# An antibody Fv against an Actinophytocola STAS domain

An arginine reaches out from a helix of this STAS domain-containing protein from Actinophytocola sp., close to a patch of small and hydrophobic side chains and an acidic loop. Nothing here is measured at the bench: the structures and all changes in binding come from computation.

Target: MQTPANAGTGPDGAPGADAGPVRAVNEANPASQQIDVEIEQTGSGAVVLHVAGEIDLLTANYLGERLREQLEPAKGALVLDLTAVSFLGSAGLAEIVAISQAAGQDKAKLALVATNRAVLRPLEVTGLSSLLSVYDTVDAALAAHSA

Starting Fv: VH: EVQLVQSGAEVKKPGASVKVSCKASGYTITDYDMYWVRQAPGQGLEWIGEILTKFGKTNFNEKFKSRATLTVDTSTSTAYLELSSLRSEDTAVYYCARVGPDDYWGQGTLVTVSS VL: DIQMTQSPSSLSASVGDRVTITCKASQNIDSNLAWFQQKPGKAPKGLIRSASTLQSGVPSRFSGSGSGTDFTLTISSLQPEDFATYYCQQFGDLPLTFGQGTKVEIK

Predicted complex (target, then binder):
């Protein structure tokens, strides 16, 4: 079983512009304590969100809020680093698609970084791997969207 | 409170089909994906497949891909497994289980295939 | 397919014993492994997720460790209610696969 009951137990942010990764914790939203989101501002203006944990409905909503907060600050690329994510459900994938659409066609582009098959397989099965830009490393994602 | 309640035991002949239901309550069924697992008498657990409930897409263990169908009816909050061309080795308890951090399983449905 | 091999297939132990069950994956699955307990006539019950994270409500005598290909479930002091069959399950790649199970019998 792709851990139907066991893909993570269980369960929202601060702006990070100046001090490296920002730990986003929302005391009113339990999901914020079940997923770690570190926000990295790059010198080029691209923003990298480093995510660890499991992406289910509650954590996906929290992640989506953090991503939407970065749409305006990000220039050229909004990079979602999922290399430390152990699970991605279809509700979480739907939220990622919504963010990609909100980023707009010619503005900031959402780039995903994923190497774990538990994350890559839902993208492949839904056919969304061809719709979303997926890379092996953060550096590759940044390079592809620096033009 | 989250519950997964499955349909009752079935007795089938070889070559028939069976459709097992799994009714979800306490949450919106498209908020979490669903797995199906079976267990033949005295044997271990075997993953049949999954349905990505938000998208309606499915993945199957190759062993079942040609005979299994997974669906979700959001209007009744019910997931279904249909297994066709039944054989005696398909005799098993069939479980639905919600995909996520919390541990939720249906109670199981015994399907007996005998001539 | 990723093959999951559990050892031992069965064991007998006394109340209070330390019990160790191992699970080996045929290829790297990082920490994408879960442990389940199943008692006769019941659905499986999740114990450990992501190799080492204890499920809510599971007694602290249960612990999981390992990454990559070699994983261990430990029961530090076996209790009468721990008589069950234990399964590991990988979720690193499809199809999801279980170990063959380890039956723990109380002496």
């Amino acid at each position: 079983m792709q851990t139907p009951a066991n893909a993570g137990t269980g369960p929202d942010g601060a702006p990070g512009a100046d001090a490296g990764p920002v730990r986003a914790v929302n005391e009113a939203n339990p999901a914020s304590q079940q997923i770690d989101v570190e926000i990295e501002q790059t010198g080029s203006g691209a923003v990298v969100l480093h995510v660890a944990g499991e992406i289910d409905l509650l954590t996906a909503n929290y992640l989506g809020e953090r991503l939407r907060e970065q749409l305006e600050p990000a220039k050229g690329a909004l990079v979602l680093d999922l290399t430390a994510v152990s699970f991605l459900g279809s509700a979480g994938l739907a939220e990622i698609v919504a963010i990609s659409q909100a980023a707009g066609q010619d503005k900031a582009k959402l780039a995903l970084v994923a190497t774990n098959r538990a994350v890559l397989r839902p993208l492949e099965v839904t056919g969304l791997s061809s719709l979303l830009s997926v890379y092996d490393t953060v550096d590759a994602a940044l390079a592809a969207h620096s033009a | 409170e989250v519950q997964l309640v499955q349909s009752g035991a079935e007795v089938k002949k070889p070559g028939a089909s069976v459709k097992v239901s799994c009714k979800a309550s306490g949450y919106t069924i498209t908020d979490y994906d669903m797995y199906w697992v079976r267990q033949a008498p005295g044997q271990g657990l075997e993953w049949i497949g999954e349905i990505l409930t938000k998208f309606g897409k499915t993945n199957f263990n190759e062993k079942f891909k040609s005979r299994a169908t997974l669906t979700v009816d959001t209007s009744t909050s019910t997931a279904y497994l249909e297994l066709s061309s039944l054989r005696s080795e398909d005799t098993a308890v069939y479980y639905c289980a919600r995909v996520g951090p919390d541990d939720y399983w249906g109670q199981g449905t015994l399907v007996t295939v005998s001539s | 397919d990723i093959q999951m091999t559990q050892s031992p297939s069965s064991l007998s132990a006394s109340v209070g014993d330390r019990v160790t069950i191992t699970c080996k994956a045929s290829q790297n699955i990082d920490s994408n492994l879960a442990w389940f307990q199943q008692k006769p006539g019941k659905a499986p019950k999740g114990l450990i997720r992501s190799a080492s994270t204890l499920q809510s409500g599971v007694p602290s005598r249960f612990s999981g460790s390992g990454s990559g290909t070699d994983f261990t479930l430990t029961i530090s002091s076996l209790q009468p209610e721990d008589f069950a069959t234990y399964y590991c399950q990988q979720f690193g790649d499809l199809p999801l696969t279980f170990g063959q199970g380890t039956k723990v019998e109380i002496k």

HC and LC mark the binder's heavy and light chains, each numbered sequentially; residues without a prefix belong to the target.

The arginine is Arg121, and LC Leu94 initially rests against it. HC Phe55 lies among Ser90, Leu93, Ala94, Thr126 and Leu128, while HC Asp33 hydrogen-bonds to Ser90. LC Arg49 forms a salt bridge with Glu54, and LC Asp93 with Arg117.

## CDR-H3 and the tip of CDR-H2

The first step, HC V99E, scores level with the starting design. Like the valine, the glutamate packs on Phe87, and it adds a salt bridge to Arg121 as the pose shifts. The cost of stripping water from a carboxylate may cancel that gain. The valine stays.

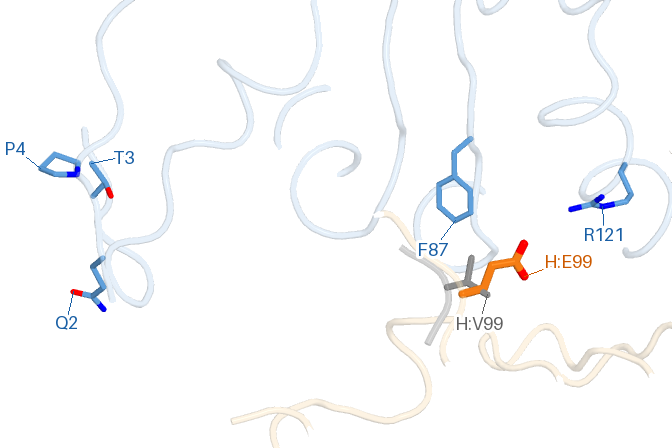
HC V99E near target Phe87 and Arg121, with the old side chain in gray, the new one in orange and target residues in blue. Dashes in these pictures mark polar contacts in a single prediction; the text goes by what most predictions agree on, which may be fewer bonds.

With HC F55W, predicted affinity falls sharply. The phenylalanine fits against the patch around Leu93 and Leu128, whereas the tryptophan variant cannot be placed reliably on the target. The larger indole is probably too bulky.

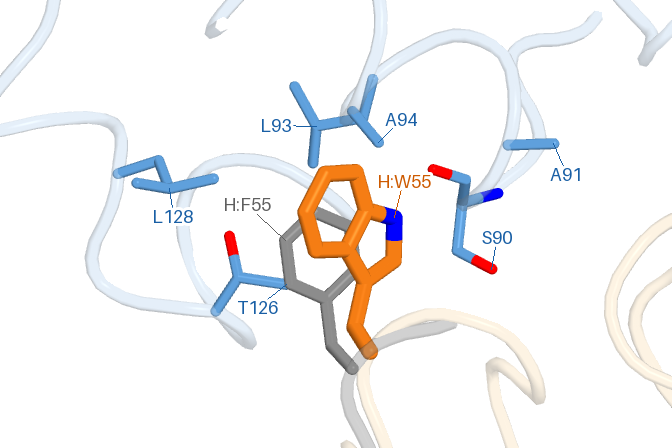
HC F55W, overlaid on the earlier design's pose, with target Ser90, Leu93, Ala94, Thr126 and Leu128.

HC F55L is also expected to be a far weaker binder. Again the phenyl ring's packing gives way to an uncertain pose. Since a larger and a smaller hydrophobe both fare badly, the patch seems to select for the ring's size and flat shape.

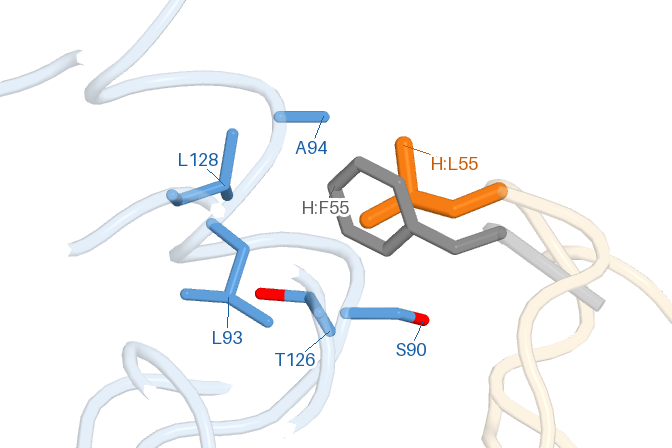
HC F55L beside target Ser90, Leu93, Ala94, Thr126 and Leu128.

## CDR-H1

HC Y35P is predicted to destabilize the complex severely. The tyrosine makes no persistent contact with the target, so lost contacts cannot explain why the variant has no dependable pose. Proline lacks a backbone NH and may disrupt the strand supporting the loop.

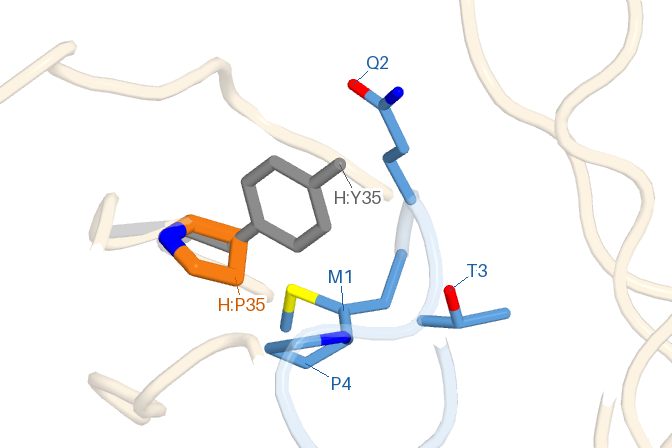
HC Y35P, overlaid on the earlier design's pose, with target Met1 through Pro4.

The next step, HC D33E, scores far below the running best, still the starting design. The aspartate hydrogen-bonds to both the backbone and side chain of Ser90; with glutamate, the docking becomes uncertain. The charge is unchanged, which suggests that an extra methylene carries the carboxylate out of position.

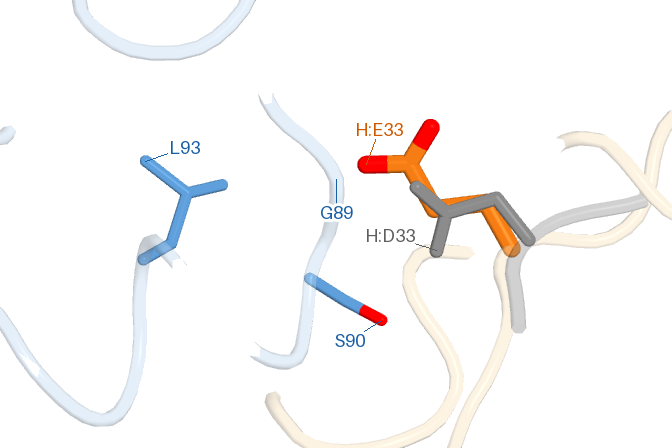
HC D33E beside target Gly89, Ser90 and Leu93.

## The acidic loop and the Arg121 helix

Predicted affinity rises with HC P101T. The proline only packs against Asp56. Threonine hydrogen-bonds to it through both backbone and side chain, and packs on Glu54 and Phe87. An NH and a hydroxyl, both absent from proline, plausibly suit this acidic loop.

The pose shifts at some cost: HC Asp33 loses its bond to the Ser90 backbone, and both it and HC Leu52 stop packing on that serine. The mutation is carried into the running best.

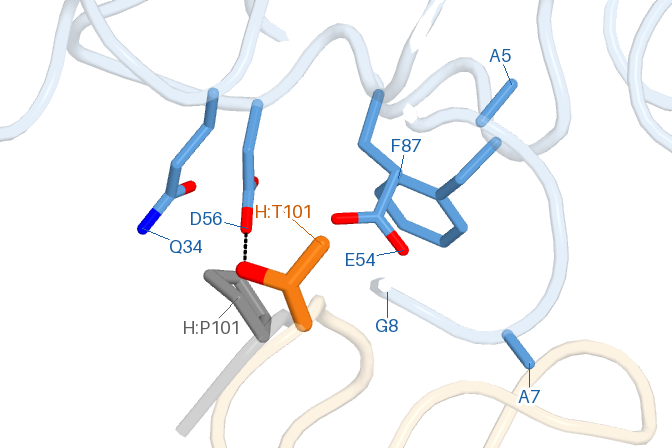
HC P101T with target Glu54, Asp56 and Phe87.

Added on top, LC L94S is superior by the score and is kept too. The leucine packs on Arg121, whereas the serine only grazes it. As the Fv resettles, HC Asp33 regains its bond to the Ser90 backbone, HC Leu52 meets Pro122 and HC Lys57 packs on Thr126, though HC Thr101 leaves Phe87. The benefit looks indirect: removing bulk beside the arginine may let the heavy chain seat better.

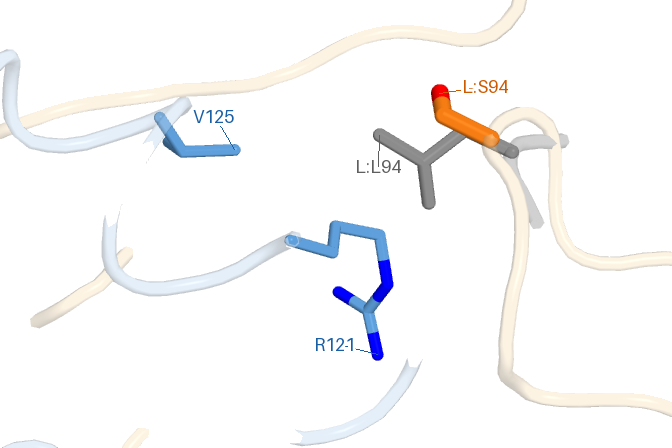
LC L94S beside target Arg121 and Val125.

## The heavy-chain loops around Ser90 and Asp56

HC D33L is far inferior to this running best by the score. The aspartate's hydrogen bonds to Ser90 are impossible for a leucine side chain, and no convincing pose emerges. Similar branching is evidently not enough without the polar atoms.

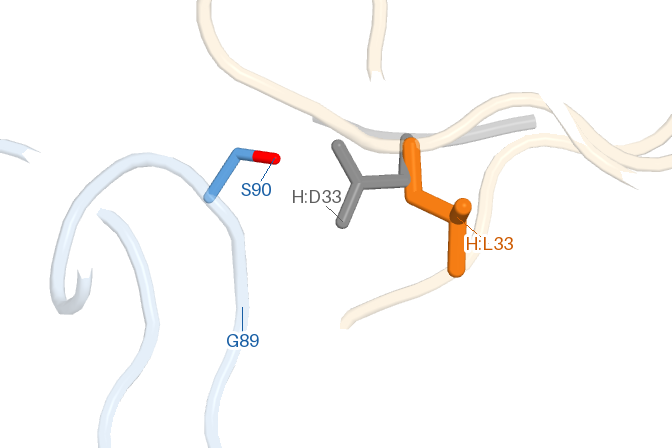
HC D33L, overlaid on the earlier design's pose, with target Gly89 and Ser90.

HC D102Y leaves predicted affinity essentially unchanged and is set aside. Neither residue at this CDR-H3 position holds a lasting contact with the target, which probably explains the tolerance. In the shifted pose, HC Lys54 trades packing on Ala94 for Ser90.

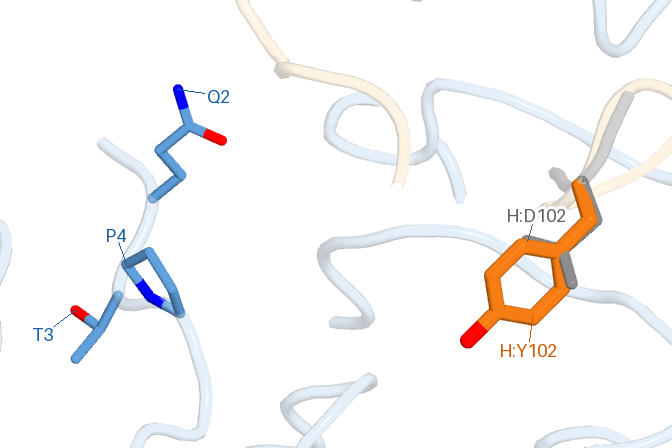
HC D102Y with target Gln2, Thr3 and Pro4.

HC Y35W scores about even with the running best, so the tyrosine remains. By now that tyrosine brushes Arg121; the tryptophan, with the pose shifted, has no regular partner on the target. Set beside the proline result, this suggests that the position mainly supports the Fv's own structure, which either aromatic can do.

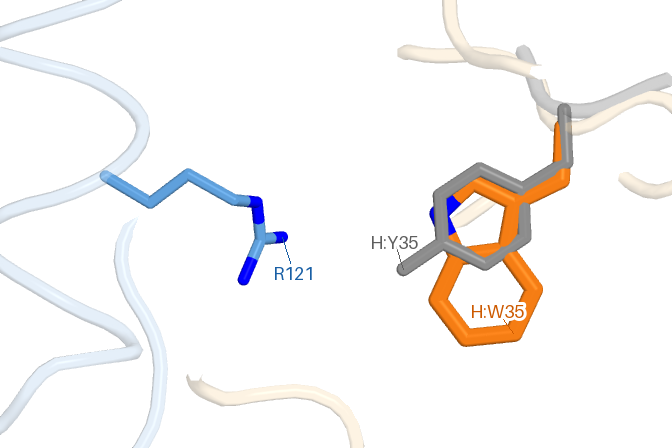
HC Y35W near target Arg121.

With HC T101Q, the design is expected to be neither a stronger nor a weaker binder. Glutamine keeps the packing on Glu54 and Asp56 and a hydrogen bond to Asp56, and reaches Gln34, but lacks threonine's backbone bond. HC Tyr32 slips off Asp56, and HC Lys54 moves from Ala94 to Ser90 and Ala91. A polar donor seems to be the useful shared feature. Threonine is retained.

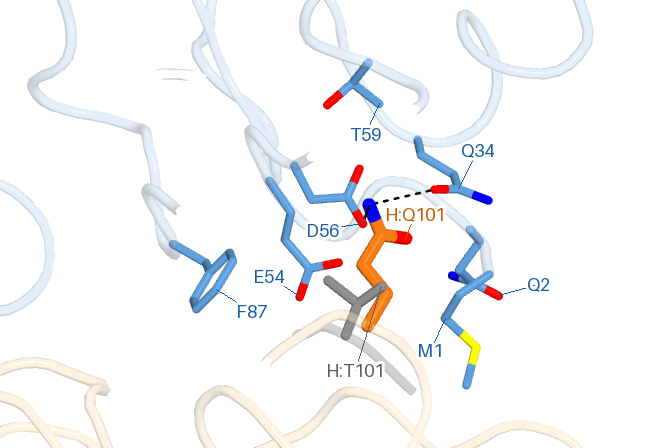
HC T101Q with target Gln34, Glu54, Asp56 and Phe87.

HC D33N brings a steep fall in predicted affinity. Asparagine is nearly the shape of aspartate, yet the arrangement on Ser90 gives way to an unreliable pose. The amide removes the charge and turns an acceptor into a donor. Taken with glutamate and leucine, this implies that Ser90 needs a carboxylate at just the reach of aspartate.

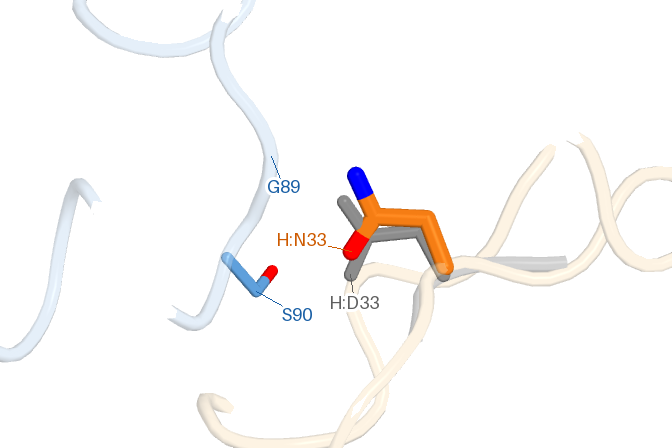
HC D33N, overlaid on the earlier design's pose, with target Gly89 and Ser90.

## CDR-L3 and the edge of CDR-H1

LC G92N is on a par with the running best by the score. The glycine backbone hydrogen-bonds to Arg121; the asparagine's backbone bonds to Arg117 instead, and the residue packs there. LC Ser94 picks up a bond to Arg121, but LC Phe91 loses its own, along with its packing on Ala118, and HC Leu52 leaves Pro122. Gains and losses appear to balance, and the glycine stays.

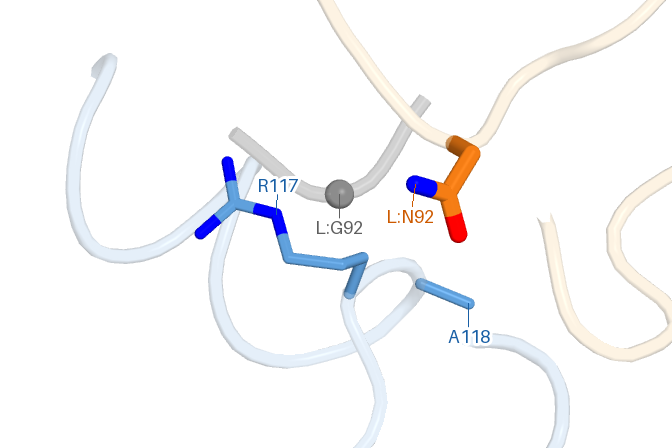
LC G92N beside target Arg117 and Ala118.

LC L96V is predicted neither to stabilize nor to destabilize the complex appreciably, and is not adopted. Leucine packs on Arg121, which the shorter valine hardly reaches. A new hydrogen bond from HC Tyr35 to that arginine may compensate.

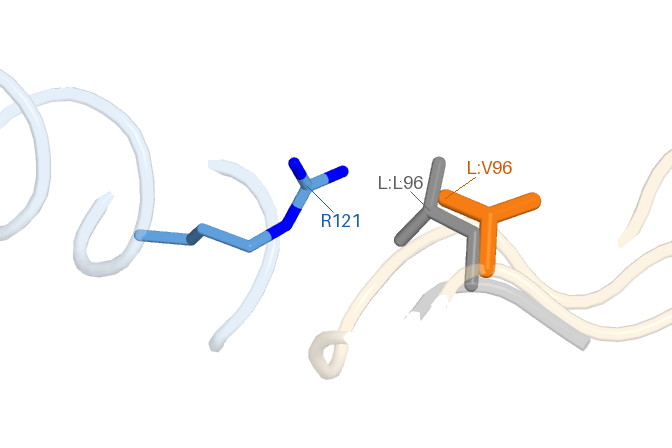
LC L96V beside target Arg121.

HC D31T scores much like the running best and is also left out. Both side chains pack on Leu57, so the charge here seems unimportant. The pose shifts and HC Thr101 loses its backbone bond to Asp56, with no evident net cost.

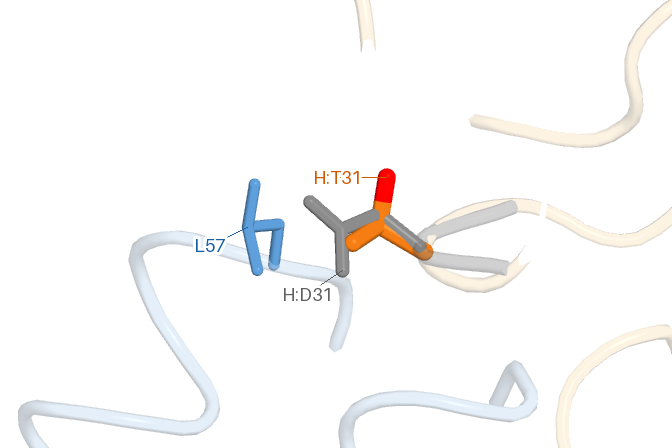
HC D31T beside target Leu57.

## The whole interface

The best design overall combines HC P101T and LC L94S. It scores far above the start, and its interface is modelled with confidence.

Final Fv: VH: EVQLVQSGAEVKKPGASVKVSCKASGYTITDYDMYWVRQAPGQGLEWIGEILTKFGKTNFNEKFKSRATLTVDTSTSTAYLELSSLRSEDTAVYYCARVGTDDYWGQGTLVTVSS VL: DIQMTQSPSSLSASVGDRVTITCKASQNIDSNLAWFQQKPGKAPKGLIRSASTLQSGVPSRFSGSGSGTDFTLTISSLQPEDFATYYCQQFGDSPLTFGQGTKVEIK

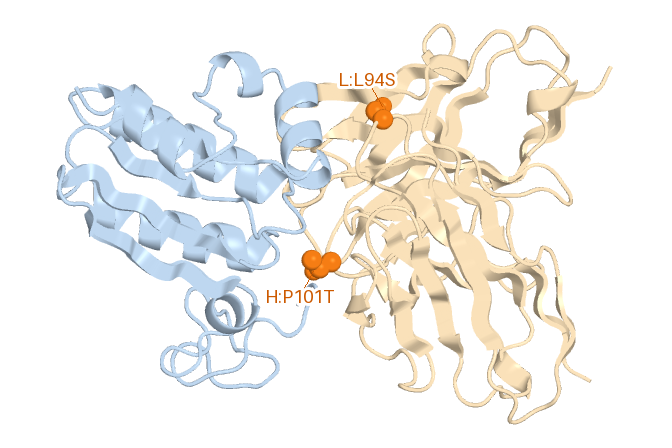
The final complex, with the target in pale blue, the binder in pale orange and the side chains that differ from the start as orange spheres.

## What this target wants

The predictions favor aspartate at HC 33, hydrogen-bonded to Ser90, and phenylalanine at HC 55, on the patch around Leu93 and Leu128. Every replacement tried at these positions is heavily penalized, even the conservative ones. At HC 101 they favor a polar donor for Asp56: threonine, with glutamine about equal.

Around Arg121, they favor a small residue, serine, over leucine at LC 94. In the final model that arginine is held by a salt bridge from HC Glu50, the backbones of LC Phe91 and LC Gly92, and packing from LC Leu96. The salt bridges from LC Arg49 to Glu54 and LC Asp93 to Arg117 also contribute contacts, although neither these nor HC Glu50 is tested by mutation.

HC 31, HC 99, HC 102, LC 92 and LC 96 each tolerate the substitution tried, without predicted gain even where it adds a salt bridge. The predictions argue for keeping HC 35 aromatic, and for avoiding proline both there and at HC 101.